The TRM112-like methyltransferase subunit from Protostomia poses a problem of mixed chemistry. Its site combines hydrophobic side chains, on helices and loops, with charged groups and exposed backbone. A binder has to cover the greasy parts without crowding them or stranding polar groups away from water.

The target sequence is: MRLFTHNILTSRVLKSVKVGYPLGIKATKVEITPAEFEATQTAKFIPKIEWSVLKSAAEQIGANHVGQLPDEIPSEYETNEEFLRLAHKALLELDVIEGALVCPETGREFPISDGIPNMLVNEGE

The starting design, a 64-residue minibinder, is: QLSPNQILNELKARFDAEAGDHPEKVIGAAMQRAGEIIHPKIKSPKEKRRIFREFTDHIIKAFQ

In silico complex, binder last:
Amino acid sequence: MRLFTHNILTSRVLKSVKVGYPLGIKATKVEITPAEFEATQTAKFIPKIEWSVLKSAAEQIGANHVGQLPDEIPSEYETNEEFLRLAHKALLELDVIEGALVCPETGREFPISDGIPNMLVNEGE
Amino acid sequence: QLSPNQILNELKARFDAEAGDHPEKVIGAAMQRAGEIIHPKIKSPKEKRRIFREFTDHIIKAFQ
Repeated sequence: MRLFTHNILTSRVLKSVKVGYPLGIKATKVEITPAEFEATQTAKFIPKIEWSVLKSAAEQIGANHVGQLPDEIPSEYETNEEFLRLAHKALLELDVIEGALVCPETGREFPISDGIPNMLVNEGE
Repeated sequence: QLSPNQILNELKARFDAEAGDHPEKVIGAAMQRAGEIIHPKIKSPKEKRRIFREFTDHIIKAFQ
């Protein structure tokens, strides 16, 4: 599971959950899987994602391999290739292969296996 | 039985049909459904990862 996917997912599938975002994340296996970098595409994503959630997720999984994300999106980021390459690596190349997503309200864990989150719920949840 | 690539093509087609003008409203459900379909139908861990990544890449293009 890439951190782009983490930035979008919620636990509102649980009946009792009103606030299902951002999800907590635990990682037991993380990989860097190369993806083609495209600066214009990456620049278009930046205003559409929750940057603080991305930075927090990268810290929670202990992904020192991508370097440290800045606390805030830099001004003139659209022409800052160094920043865009860092964001691309964090969003699209950093991949949680094994771990769990954690509901922020209930603490319910959803397994990640083979890089795929399993958000199936039991009847009555 | 559908091949991994046929499963991918069906996931993409369903997302495109459901998204219409508002892909942001269906991305979360689409990611969850992809996991529900891929895990039981694709046995190879490498193929599971590839199909889920390629489907996510399709969604990312619609997100712009």

All structures and outcomes here are computed, and none has been tested in the laboratory. Each candidate applies one or more swaps to the template, meaning the best design so far, and is compared with it. Target residues are identified as such; all others belong to the binder.

## Candidate 1: Phe52→His

Phe52, on helix 3, rests against target Ile116 and Pro117. Swapping it for histidine leaves predicted binding about the same, and the template stays. His52 keeps only the contact with target Ile116, so a smaller, more polar ring seems adequate.

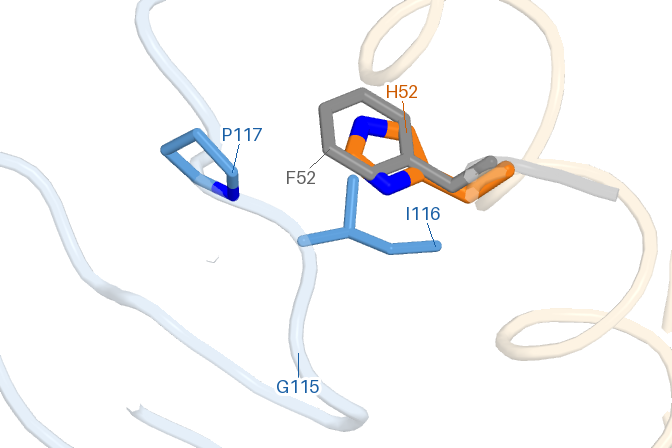
Phe52→His near target Gly115, Ile116 and Pro117, with the old side chain gray, the new one orange and target residues blue. Dashes in these pictures mark polar contacts in a single prediction; the text counts only contacts that most of the models share.

## Candidate 2: Asp16→Glu + Ile38→Phe

Asp16, on helix 1, has no lasting contact with the target, while Ile38, on helix 2, touches target Ile116. The pair is computed to be unfavorable. Glu16 remains unengaged and Phe38 meets the same partner. Other residues gain contacts, so the decline has no evident explanation.

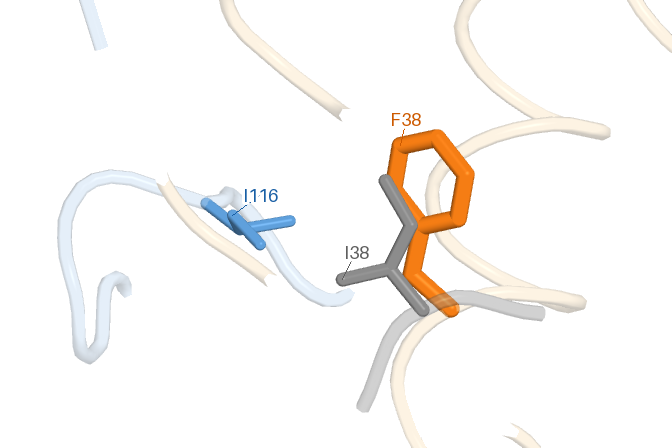
Ile38→Phe beside target Ile116.

## Candidate 3: Lys48→Thr

The binder's Lys48, on helix 3, forms a salt bridge with target Asp114. Threonine here is predicted to diminish binding. It touches target Asp114 and Ile116 but carries no charge, and the added packing probably cannot replace the ion pair.

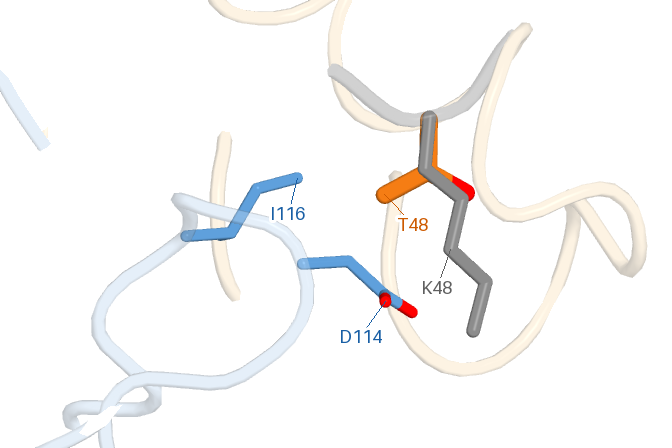
Binder Lys48→Thr with target Asp114 and Ile116.

## Candidate 4: Pro45→His + Ile60→Met

On helix 3, Pro45 lies against target Asp114, and Ile60 against target Phe4 and Phe45. The swaps are computed to be neutral together and are not kept. His45 adds a hydrogen bond to target Asp114 and Met60 also reaches target Leu92, showing that extra contacts need not improve a design.

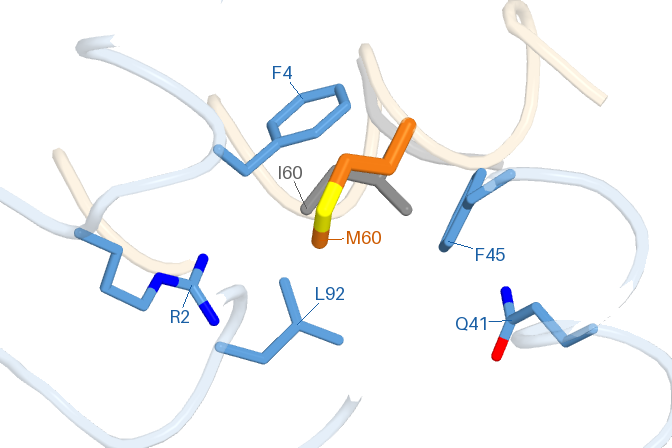
Ile60→Met among target Phe4, Phe45 and Leu92.

## Candidate 5: Asp57→Ile + Phe63→Tyr

Also on helix 3, Asp57 pairs with target Arg2, and Phe63 contacts target Phe4, Phe45 and Lys48. This combination is predicted to diminish binding. Tyr63 preserves the ring's contacts, but Ile57 loses the salt bridge, and Arg53 loses hydrogen bonds. Removing the acid is a plausible cause, though neither swap is tested alone.

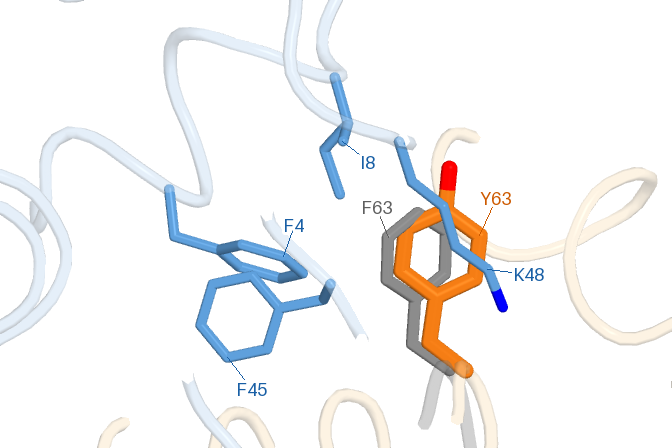
Phe63→Tyr with target Phe4, Ile8, Phe45 and Lys48.

## Candidate 6: Phe52→Leu

Leucine replaces the ring that covers target Ile116 and Pro117. The computed result is strongly unfavorable. Leu52 loses target Pro117, and Arg53 loses its hydrogen bond to the backbone of target Leu92. Histidine gives up the same proline contact harmlessly, which suggests that a flat ring matters more than that contact does.

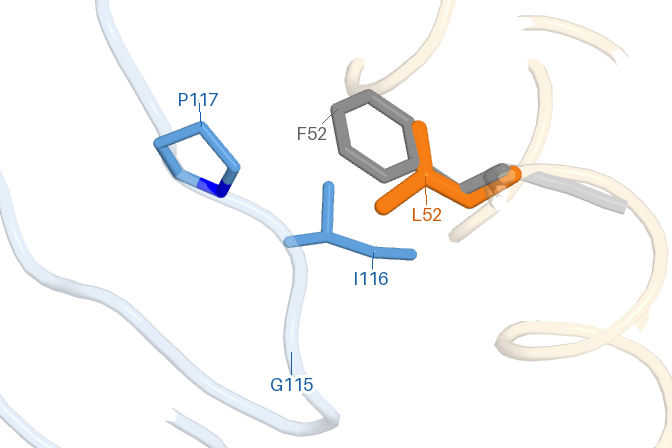
Phe52→Leu beside target Gly115, Ile116 and Pro117.

## Candidate 7: Lys48→Tyr + Phe63→Tyr

Tyrosines replace the lysine paired with target Asp114 and the phenylalanine touching target Phe4, Phe45 and Lys48. Together they are predicted to diminish binding sharply. The binder can no longer be placed reliably on the target, so there are no trustworthy contacts to interpret.

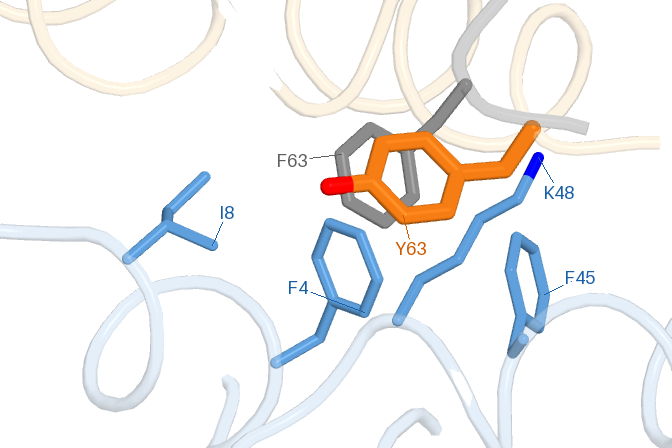
Phe63→Tyr shown with target Phe4, Ile8, Phe45 and Lys48.

## Candidate 8: Thr56→Tyr

Thr56, on helix 3, only grazes target Arg2, Phe4 and Thr5. Tyrosine is computed to be highly unfavorable. It presses against those residues and hydrogen-bonds to the backbone of target Thr5, but Arg49 and Arg53 lose contacts. The large ring may keep the helix from seating properly.

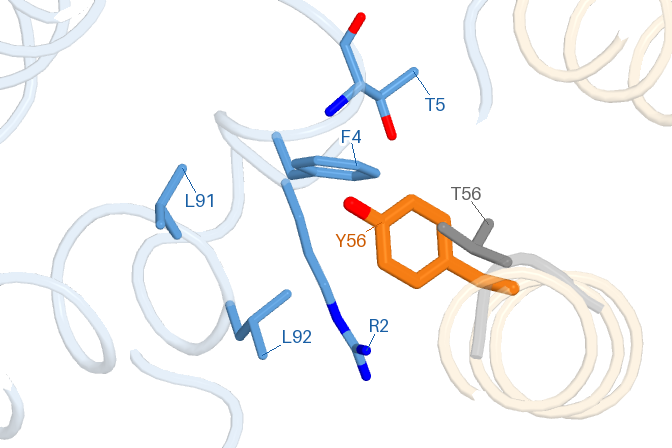
Thr56→Tyr among target Arg2, Phe4, Thr5 and Leu92.

## Candidate 9: Arg53→Val

Arg53, on helix 3, forms a salt bridge with target Asp95 and hydrogen bonds with target Arg2, Thr33 and Leu92, despite the like charge of that arginine. Valine is predicted to diminish binding. It merely brushes target Arg2, and losing the polar network probably outweighs any relief from repulsion.

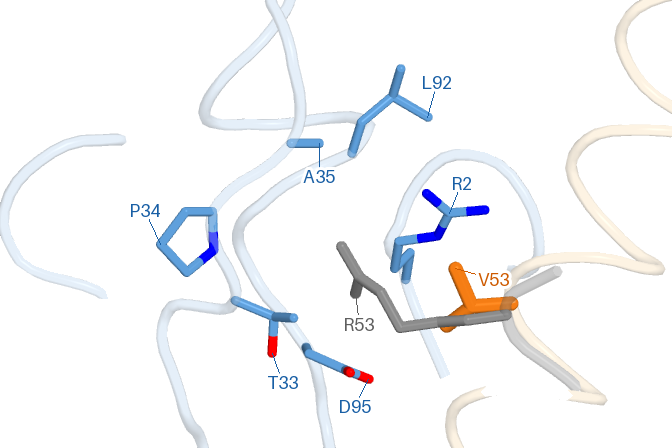
Arg53→Val near target Arg2, Thr33, Leu92 and Asp95.

## Candidate 10: Ile27→Ala

Ile27, on helix 2, leans on target Ile8. Trimming it to alanine is predicted to boost binding, and this candidate becomes the template. Ala27 hardly reaches target Ile8, but Met31 now does, while Gln32 gains target Val13 and His39 gains target Asn118. Less bulk may let helix 2 settle more snugly, although Arg49 and Arg53 give up some contacts.

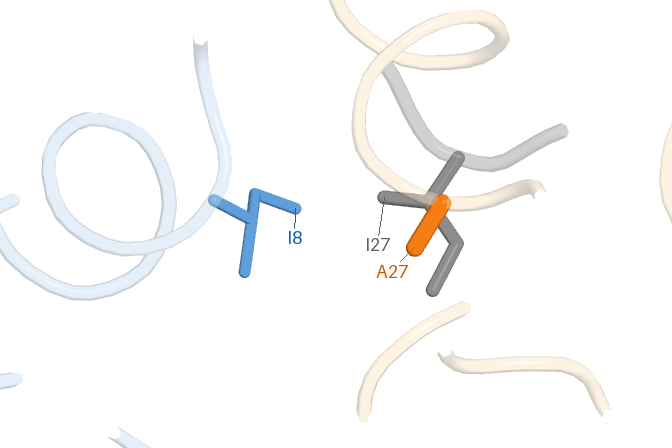
Ile27→Ala beside target Ile8.

## Candidate 11: Arg53→His + Phe63→Glu

Arg53 now engages target Arg2, Thr33 and Asp95, while Phe63 still covers target Phe4, Phe45 and Lys48. Predicted binding changes little, and neither swap is retained. His53 hydrogen-bonds to target Asp95, perhaps standing in for the salt bridge. Glu63 keeps just a backbone hydrogen bond to target Lys48, hinting that the ring is dispensable.

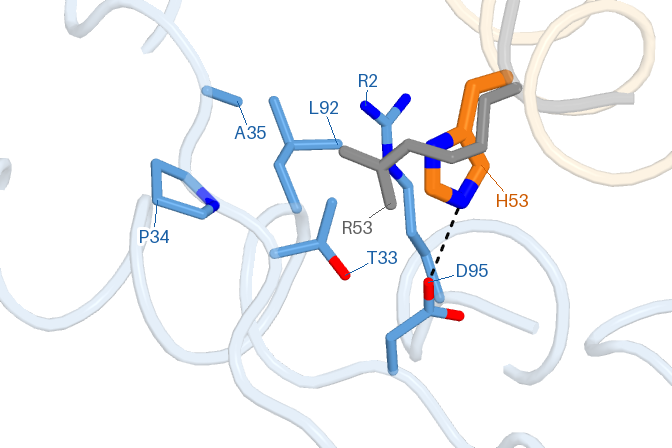
Arg53→His near target Arg2, Thr33 and Asp95.

## Candidate 12: Phe63→Leu

Here the ring against target Phe4, Phe45 and Lys48 is replaced on its own. The computed effect is neutral, leaving the template in place. Leu63 retains target Phe4 and the backbone hydrogen bond to target Lys48, which apparently suffice.

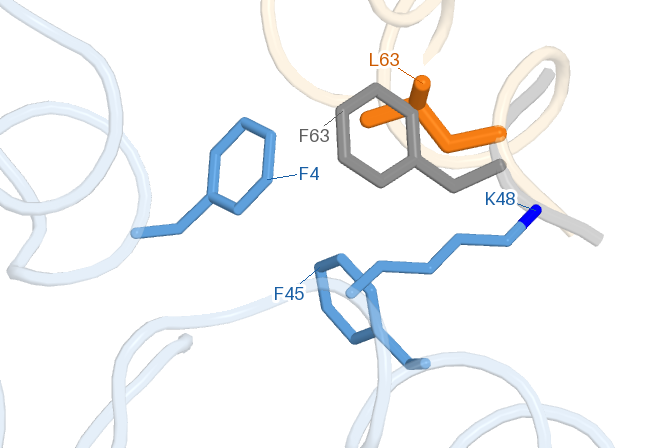
Phe63→Leu with target Phe4, Phe45 and Lys48.

## Candidate 13: Gly35→Leu + Gln64→Leu

Gly35, on helix 2, scarcely meets target Ile116 and Pro117, and the terminal Gln64 touches target Gln41. The pair is computed to be favorable and joins Ala27 in the template.

Leu35 spans target Leu9, Pro117 and Met119. Leu64 adds target Phe45 and a backbone hydrogen bond to target Lys44. Among other shifts, His39 bonds to the backbone of target Pro117 and Ala27 closes on target Ile8. Both leucines plausibly bury hydrophobic surface, but their contributions cannot be separated.

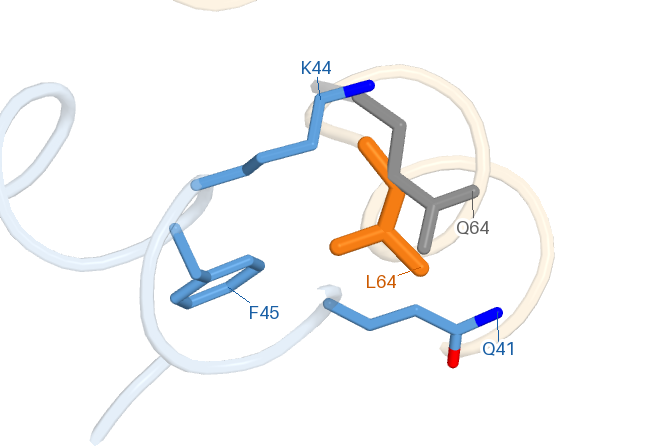
Gln64→Leu beside target Gln41, Lys44 and Phe45.

## Candidate 14: Arg53→Thr

In this template, Arg53 contacts only the like-charged target Arg2. Threonine makes little predicted difference and is not adopted. It barely reaches that arginine. The contrast with valine probably reflects context, since Arg53 no longer has a polar network to lose.

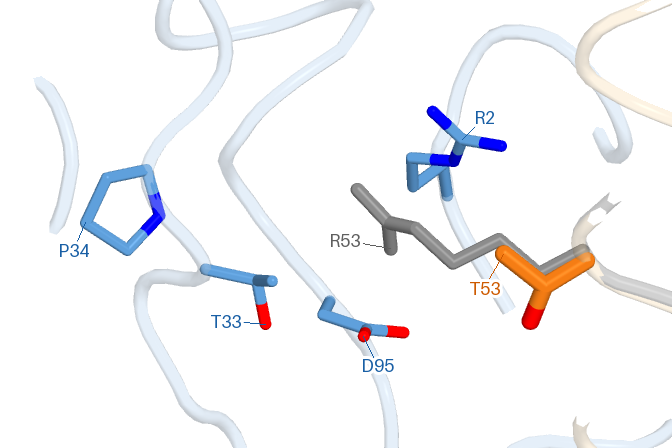
Arg53→Thr near target Arg2, Thr33 and Asp95.

## Candidate 15: Glu36→Gly

Glu36, on helix 2, lies against target Leu120. Removing its side chain is computed to be roughly neutral, so the template stands. The contact nearly vanishes, suggesting that it contributes little.

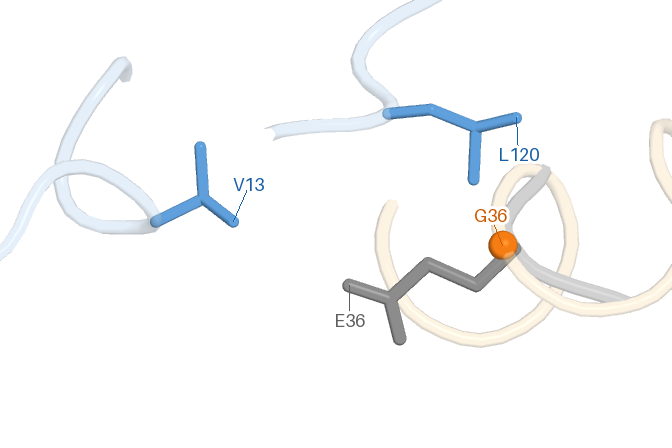
Glu36→Gly with target Val13 and Leu120.

## Candidate 16: Ala27→Gln + Arg49→Lys

Ala27 touches target Ile8, while Arg49, on helix 3, meets target Ile116 and forms a salt bridge with target Asp114. These swaps are predicted to diminish binding. Both new residues keep their partners and Glu24 gains a salt bridge to target Lys48, but Phe63 loses its backbone hydrogen bond and Leu64 leaves target Phe45. Renewed bulk at position 27 may shift the binder, though the lysine could also be responsible.

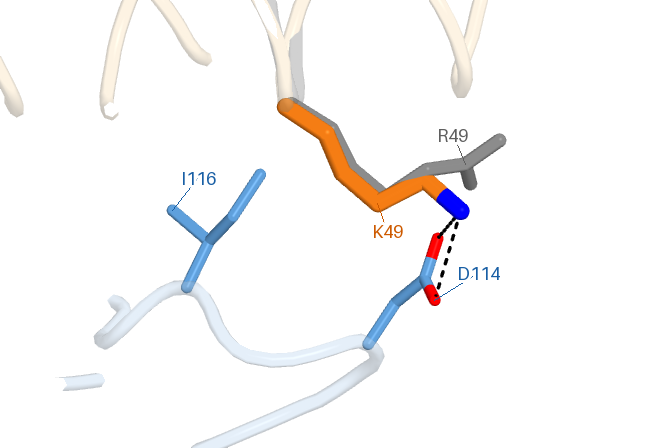
Arg49→Lys beside target Asp114 and Ile116.

## Candidate 17: Ile59→Phe

Ile59, on helix 3, sits against target Phe4. Phenylalanine is predicted to diminish binding greatly. It keeps that partner and adds target Ile8, so the contacts do not explain the drop; crowding is one possibility.

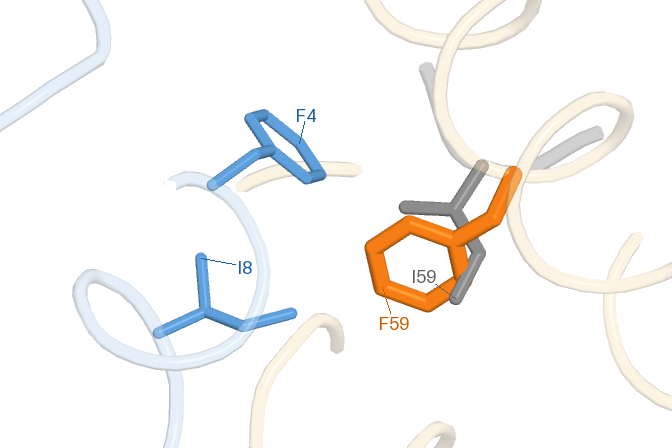
Ile59→Phe with target Phe4 and Ile8.

## Candidate 18: Gly28→Val

Gly28, on helix 2, lightly touches target Ile8 and Leu9. Valine is computed to be very unfavorable. It gains no firm contact, Ala27 parts from target Ile8, and Arg49 trades target Asp114 for target Glu31 and Thr33. A branched side chain here probably displaces the binder.

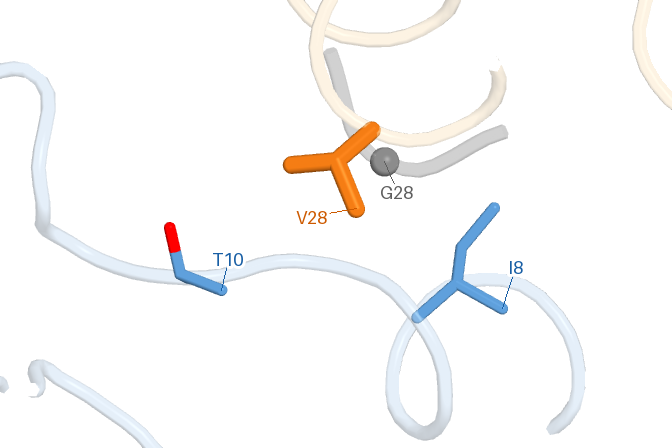
Gly28→Val near target Ile8 and Thr10.

## Candidate 19: Lys41→Arg + Phe63→Met

Lys41, on helix 2, has no consistent partner, while Phe63 contacts target Phe4, Phe45 and Lys48. Predicted binding holds about level, and the template is unchanged. Arg41 stays unengaged, and flexible Met63 preserves the ring's contacts, consistent with a tolerant position.

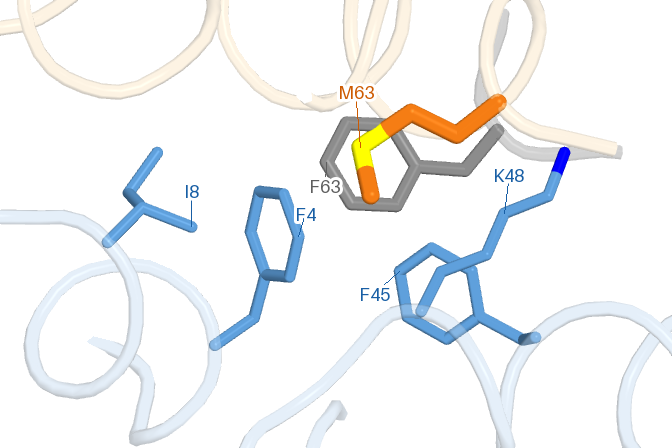
Phe63→Met among target Phe4, Ile8, Phe45 and Lys48.

## What the target wants

The best design is candidate 13, carrying Ile27→Ala + Gly35→Leu + Gln64→Leu. Together these swaps are predicted to boost binding greatly over the start, and the interface is modelled with confidence.

Its sequence is: QLSPNQILNELKARFDAEAGDHPEKVAGAAMQRALEIIHPKIKSPKEKRRIFREFTDHIIKAFL

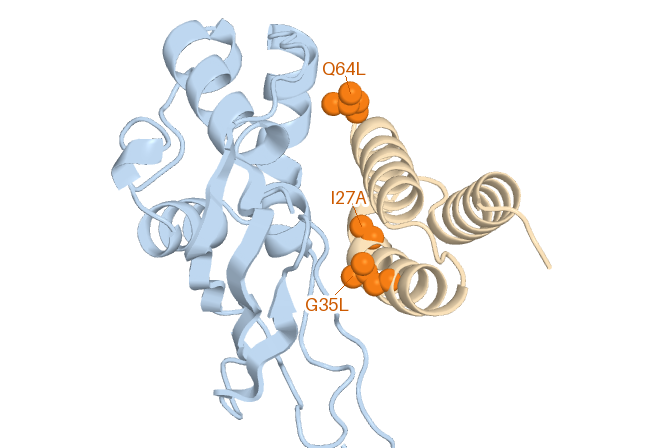
The whole final complex, with the target pale blue, the binder pale orange and side chains that differ from the start as orange spheres.

The predictions favor hydrophobic side chains sized to the available room. On helix 2, that means small residues at 27 and 28 beside target Ile8, followed by Met31 and Leu35 over the patch formed by target Leu9, Pro117 and Met119. Gln32 and His39 supply hydrogen bonds to the target's loop backbone. On helix 3, a flat ring at 52 suits target Ile116, while Thr56, Ile59, Ile60 and the terminal Leu64 cover the region around target Phe4 and Phe45. The leucines at 35 and 64 are supported only as a pair.

The predictions also favor complementary charges, with basic residues at 48 and 49 near target Asp114 and, less certainly, an acid at 57 facing target Arg2. Position 36 and, in most candidates, position 63 tolerate change, as does 53 once its polar contacts are gone. The swaps to avoid are those computed to cost the most on their own: leucine at 52, large rings at 56 or 59, and valine in place of Gly28.